Minibinder design against a Lachnospiraceae pyridoxamine 5'-phosphate oxidase family protein

The target is a pyridoxamine 5'-phosphate oxidase family protein from Lachnospiraceae, possibly a single domain of it.

Target sequence: MEYTEKYQEIVQKAYSIALATAIDNKANIRCVSSCFDPVRPSVIYFSTNRNMPKVTEFARNNEVAFTTVPAPADGHIHVRSQKATVHKSDFTIDELKDMFITQIPGFERTLEMAGRFLDVYEIHVKEAIVVLGPMQTGTVTF

Starting binder sequence: DEDYKETIEELMKAVLEYLKDNGFDDEKHLKKLRAAFAAAINNGNDDALDDLISFVEQLEANQ

Predicted starting complex, target first:
């Protein structure tokens, strides 16, 4: 219970996460702007432009890893997972836009400029590690 | 099989139009746009376009 609540706090506060993929023994990593809905606690949303090479990467291998990146004030507090998969969401960006605008600074501008190109993706987390301090780590399983 | 190049071109036009409409079309911004487009088209580096879009997001956040 304690780590599950901390997981949600950390993930919801983090509007940008580092998302790692692997194709043919080659790792790749990028930052994605992320959203969290507590109604679906095992899911992290992000959006990206459709028909891009990274979308093809997800289709070839949807196994991913991610980490939140702690701000300096947070020390080493973070959430990470290497047991997660990426899926195209059944929700459109228009259906989720209020959540994205609320949680991601500047996202209204992104919608105005490029929203017609955006698809929503979901990170489905099977297991995550919550780090609160040197001796305070926990596992959340979904 | 190469739909992403057409999408990248359309996206770049949308970003350029946005920069012009909002008065951010100085040479500094246009140079960044051209570099991001070149990376996406020539190297398949579509993350460079995402980074540019994030930069434009922050232009308004600094006001």

All structures and outcomes here are computed predictions, and none comes from an experiment.

The first design puts V15T and E57H into the starting binder. Under these mutations, predicted affinity goes down relative to the parent, meaning the best design so far. In the parent, V15 on binder helix 1 touches target M113, while E57 on helix 3 lies against target G106 and T110 and hydrogen-bonds to T110. The variant cannot be placed reliably on the target. A polar threonine beside methionine could be responsible, as could the loss of the glutamate. Both mutations are dropped.

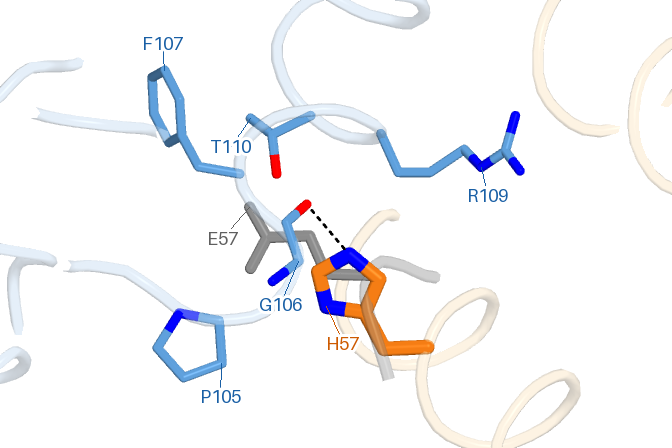
E57H near target G106, R109 and T110, with the old side chain gray, the new one orange and target residues blue. Here and below, any dashes link polar atoms that lie close in one sampled model; the text counts only contacts that most of the models share.

D21K, on helix 1, is likely beneficial for binding the target. The aspartate has no consistent partner, whereas the lysine forms a salt bridge with target E112. The backbone of binder E57 also gains a hydrogen bond to target R109. Reversing the charge near an acidic target residue probably turns an idle position into a useful one. This design becomes the parent.

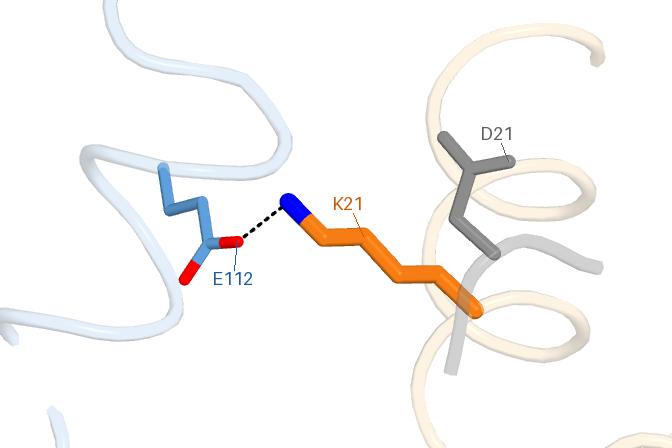
D21K beside target E112.

Carrying A14Y and G44N, the binder is probably much weaker than the parent. A14 on helix 1 rests against target F117, and the loop residue G44 only grazes target P53. No dependable bound structure emerges. Tyrosine may be too bulky for the space alanine occupies, or the loop may need the flexibility of glycine. Neither mutation is kept.

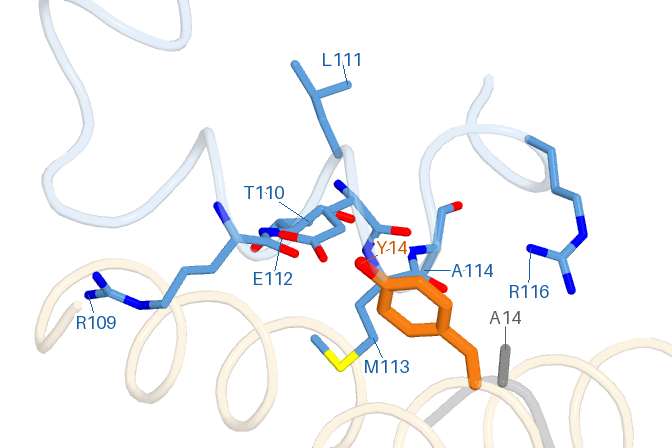
A14Y, laid onto the earlier design's pose, with target residues including M113, A114 and R116.

With K21Y and L59E, predicted affinity falls. Tyrosine cannot make the salt bridge that K21 forms with target E112, and L59, on helix 3, has only a marginal contact with target R109. The variant's placement is uncertain, so the lost charge pair is a plausible cause but not an isolated one. The parent stays.

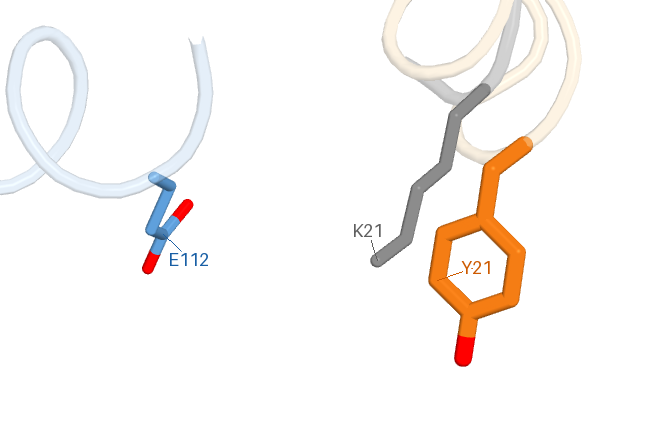
K21Y beside target E112.

The pair N22Y and N45D is likely beneficial for binding. Neither asparagine has a steady target contact. Y22, on helix 1, now lies against target E112 and hydrogen-bonds to it, while D45 in the loop still has no regular partner. Binder T7 gains contact with target M52, and binder I53 loses contact with target M113. The tyrosine's reach offers the more obvious explanation, though D45 may contribute indirectly. Both mutations pass into the new parent.

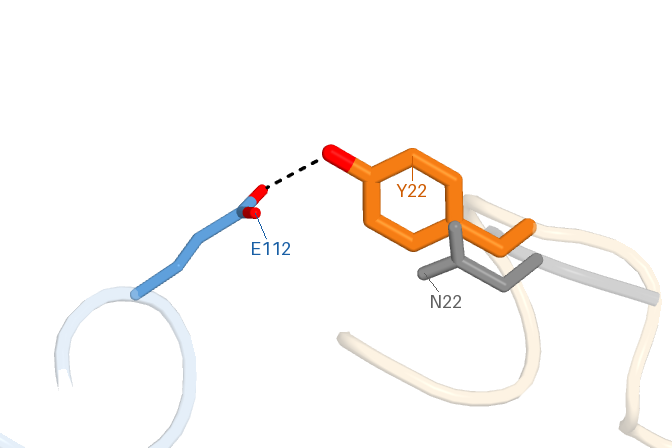
N22Y beside target E112.

Carrying D47A and E60Q, both on helix 3, the binder is probably weaker than the parent. D47 forms salt bridges with target R30 and K54, whereas alanine only brushes R30. Q60 stays against target R109 but gives up the glutamate's salt bridge, and binder D50 loses its hydrogen bond to target N49. Removing acids that face basic residues probably outweighs a new contact between binder Y4 and target M52. The design is set aside.

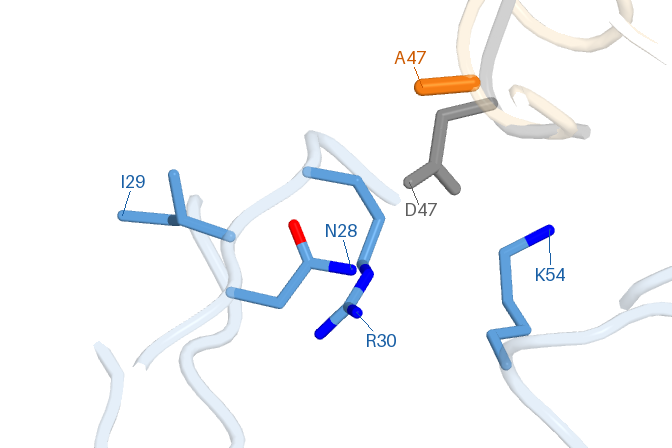
D47A with target N28, I29, R30 and K54.

Under D47W and V56W, predicted affinity drops sharply. The model finds no convincing way to seat this variant. Like alanine, tryptophan at 47 cannot pair with the charges of target R30 and K54. At 56 on helix 3, it puts a large ring where a compact valine meets target M113. Lost charge and crowding may both matter, and the parent is retained.

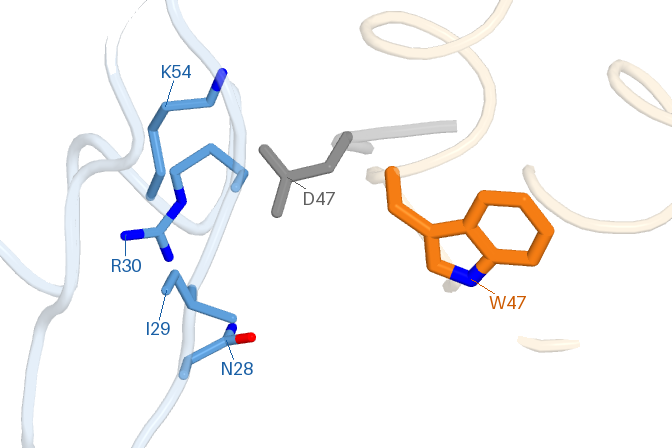
D47W with target N28, I29, R30 and K54.

Y18L together with D50Q is likely very detrimental to binding. In the parent, Y18 on helix 1 spans target R109, E112 and M113, and D50 on helix 3 has a hydrogen bond to target N49 and a salt bridge to target K54. The new complex is too uncertain to read. Leucine presumably covers less surface than the ring, and glutamine lacks the charge for K54. Both are discarded.

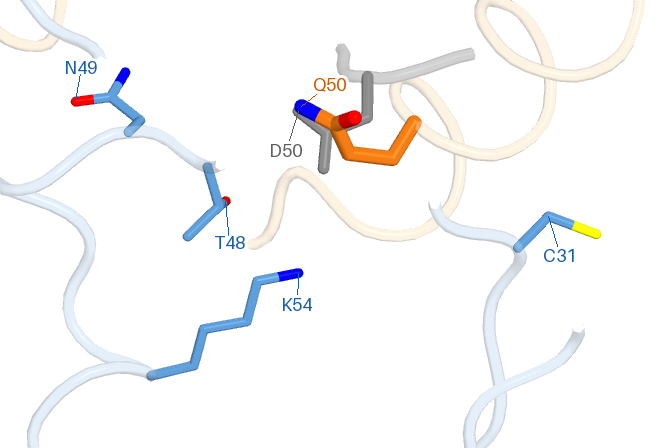
D50Q with target C31, T48, N49 and K54.

With V56N and E60D, the binder is probably weaker than the parent. Residue 56 leaves target M113 and touches target R109 instead, while D60 preserves the salt bridge to R109. Binder I53 regains M113, and binder T7 shifts from target M52 to N51. Since the charge pair survives, losing valine's nonpolar contact is the more apparent cost, although the shorter acid may also matter. The parent is unchanged.

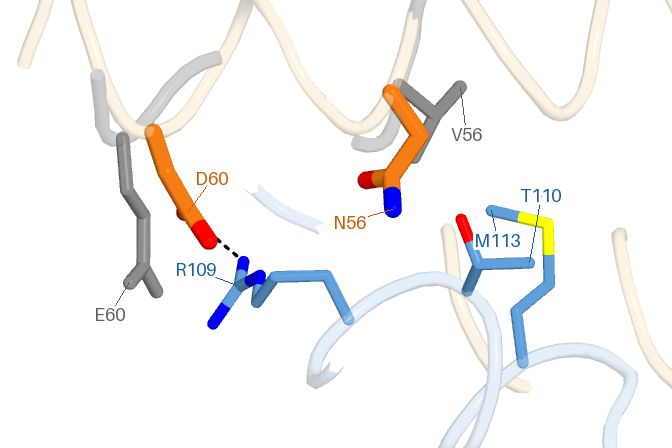
V56N and E60D with target R109, T110 and M113.

Under I8F and D46Y, predicted affinity goes down steeply. I8 on helix 1 touches target M52. D46 on helix 3 fits against target M52, P53 and K54, engaging K54 through both a salt bridge and a hydrogen bond to its backbone. The variant has no trustworthy placement. Two aromatic rings may overcrowd this patch, and tyrosine removes the charge that holds K54. Neither is carried forward.

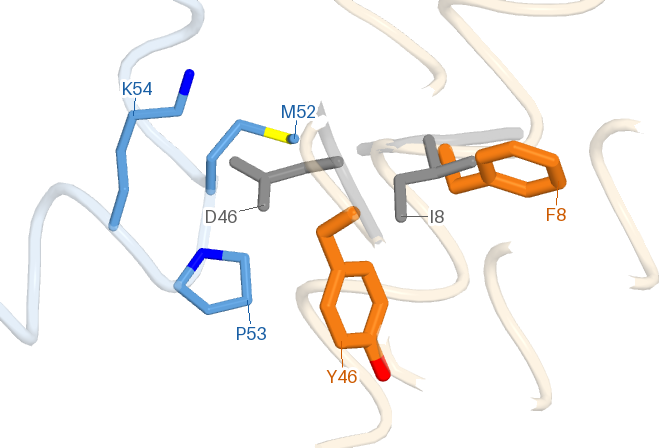
D46Y and I8F with target M52, P53 and K54.

The combination of Y4E and E60Q is likely beneficial for binding. E4, on helix 1, touches target P53 as the tyrosine does, and Q60 remains against target R109 without a salt bridge. Binder T7 trades contact with target M52 for N51, and binder I53 returns to target M113. These contacts do not clearly explain the gain. E60Q is evidently tolerable here, which points toward D47A as the liability in their earlier pairing. This design becomes the parent.

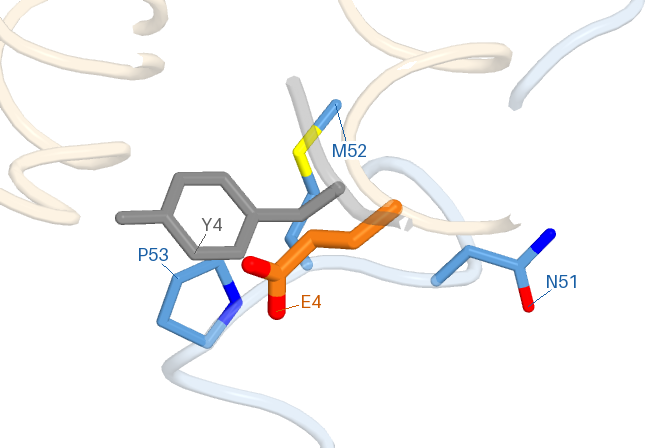
Y4E with target N51, M52 and P53.

Carrying E4S and Q60Y, the binder is probably weaker than the parent. Serine gives up the contact with target P53 and hydrogen-bonds to the backbone of target N51, while Y60 sits against target R109 as glutamine does. The new bond may not repay the loss of glutamate's length or charge, but the tyrosine could also be at fault. Both mutations are dropped.

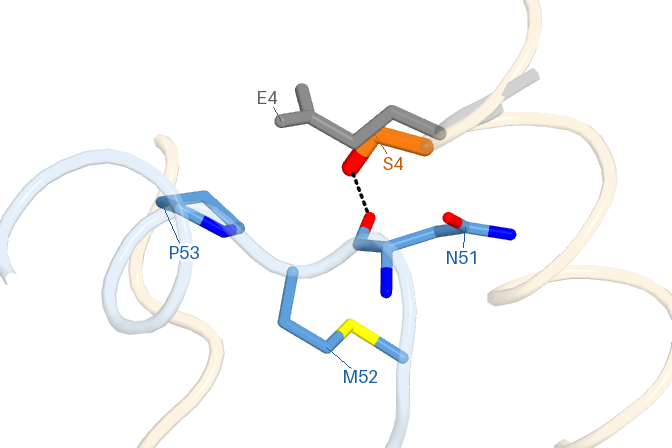
E4S with target N51, M52 and P53.

With Y18I and Q60N, predicted affinity falls a long way. In the parent, Y18 lies across target E112 and M113, and Q60 reaches target R109. The variant does not settle into a reliable complex. Isoleucine now joins leucine as an aliphatic replacement for Y18 in a much poorer design, suggesting that the ring matters, although neither is tested alone. The parent stays.

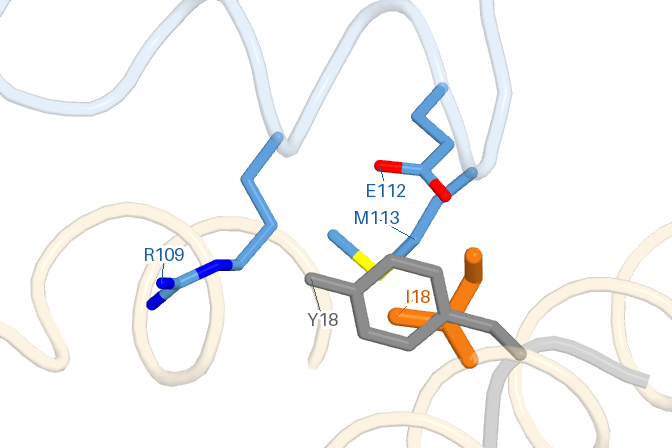
Y18I with target R109, E112 and M113.

D3K with A14D, both on helix 1, is likely beneficial for binding. K3 makes fuller contact with target N51 than the aspartate does. D14 keeps alanine's contact with target F117 and adds a salt bridge to target R116, and binder T7 now reaches F117 too. Unlike tyrosine, aspartate is small and complements the arginine, which may be why it suits position 14. The mutations share the credit, and both enter the new parent.

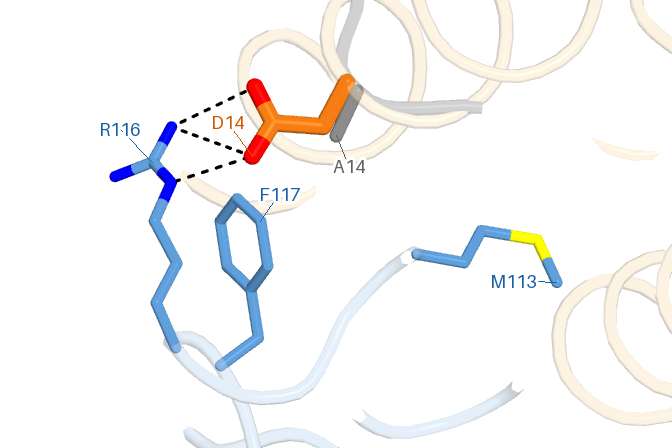
A14D with target M113, R116 and F117.

Carrying E4Y and E57M, the binder is probably far weaker than the parent. The restored Y4 touches target M52 as well as P53. M57 spreads over target G106, R109, T110 and M113, but lacks the salt bridge that E57 makes to R109 in this parent. Binder E10 gains a salt bridge to target R116, while binder T7 and L49 lose packing against target N51 and M52, respectively. Broader nonpolar contact appears not to compensate for the two glutamates removed, and the design is set aside.

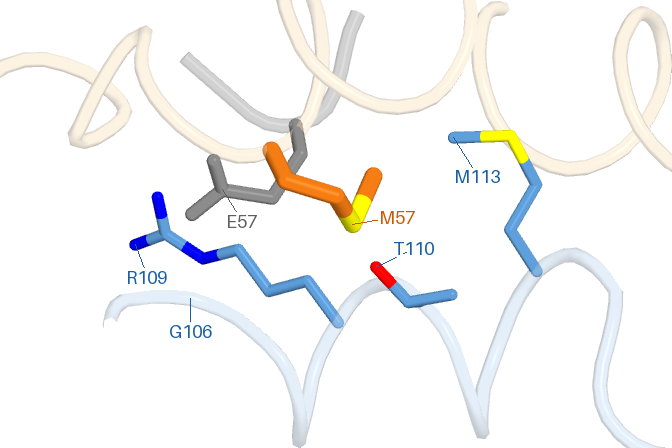
E57M with target G106, R109, T110 and M113.

Under T7S and E57M, predicted affinity again drops sharply, and the bound arrangement is uncertain. T7 on helix 1 hydrogen-bonds to target N51 and nestles against N51 and F117; serine keeps the hydroxyl but lacks the methyl group. Methionine once more removes the charge facing target R109. Every design replacing E57 fares worse, which suggests a need for glutamate, though each includes another mutation. The parent is retained.

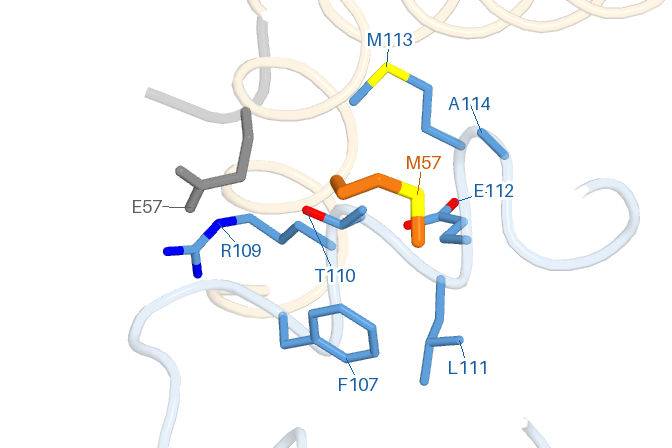
E57M, laid onto the earlier design's pose, with target residues including R109, T110 and M113.

The helix 1 pair E10L and Y22H is likely very detrimental to binding. L10 keeps the contact with target F117. H22 still hydrogen-bonds to target E112 but loses tyrosine's packing against it. Binder D50 loses its bond to target N49, binder E57 exchanges its salt bridge for hydrogen bonds to target R109 and T110, and binder L11 gains target A114. The modest local changes hardly explain so large a decline, so the wider rearrangement may matter. Neither mutation is kept.

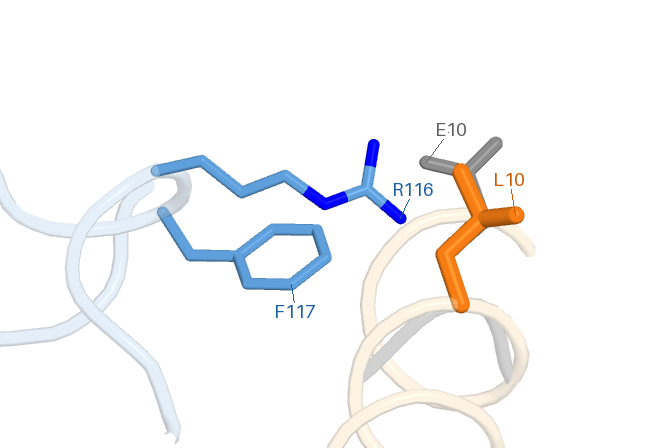
E10L with target R116 and F117.

With T7S and V15A, the binder is probably much weaker than the parent. Both mutations trim helix 1, where T7 meets target N51 and F117 and V15 meets target M113. No reliable complex is predicted. Together with the earlier T7S and V15T designs, this suggests that these small nonpolar contacts matter, without establishing either one separately. Both mutations are dropped.

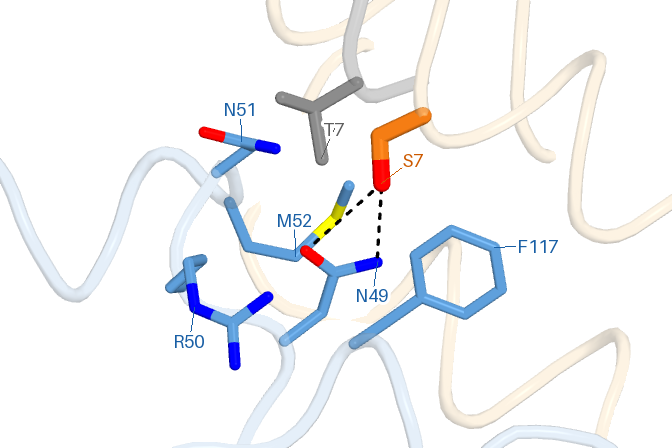
T7S with target N49, R50, N51, M52 and F117.

The best design overall carries D3K, Y4E, A14D, D21K, N22Y, N45D and E60Q. It is predicted to bind far better than the starting binder, and its interface is modelled with confidence.

Final binder sequence: DEKEKETIEELMKDVLEYLKKYGFDDEKHLKKLRAAFAAAINNGDDDALDDLISFVEQLQANQ

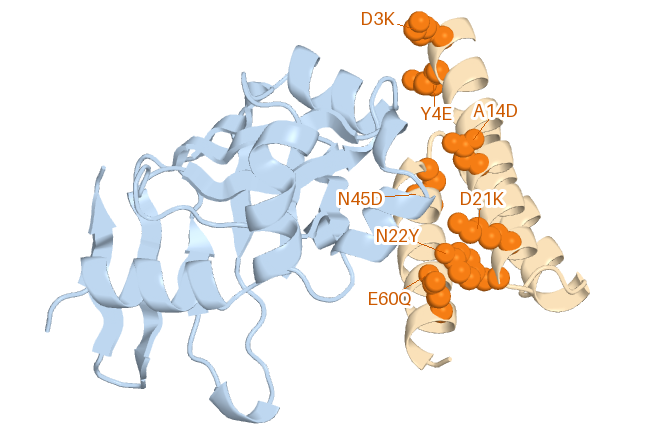
The final complex, with the target pale blue, the binder pale orange and side chains that differ from the start as orange spheres.

The predictions favor a binder that covers the target's nonpolar residues closely and matches the charges around them. Binder T7, I8, L11, V15, L49, I53 and V56 provide modestly sized side chains against target M52, M113 and F117, with T7 also hydrogen-bonding to N51. Acids are favored at binder 46, 47 and 50 for target R30 and K54, at 14 for R116, and at 57 for R109. Target E112 is best served by lysine at 21 and tyrosines at 18 and 22. At the edges, K3, E4 and Q60 accompany predicted gains, and position 60 can do without a charge.

The predictions argue against removing those central acids, putting large aromatics at 8, 14, 46, 47 or 56, shrinking T7 or V15, and replacing Y18 with an aliphatic residue. Most of these preferences are inferred from paired mutations. Only the predicted benefit of D21K rests on a single change.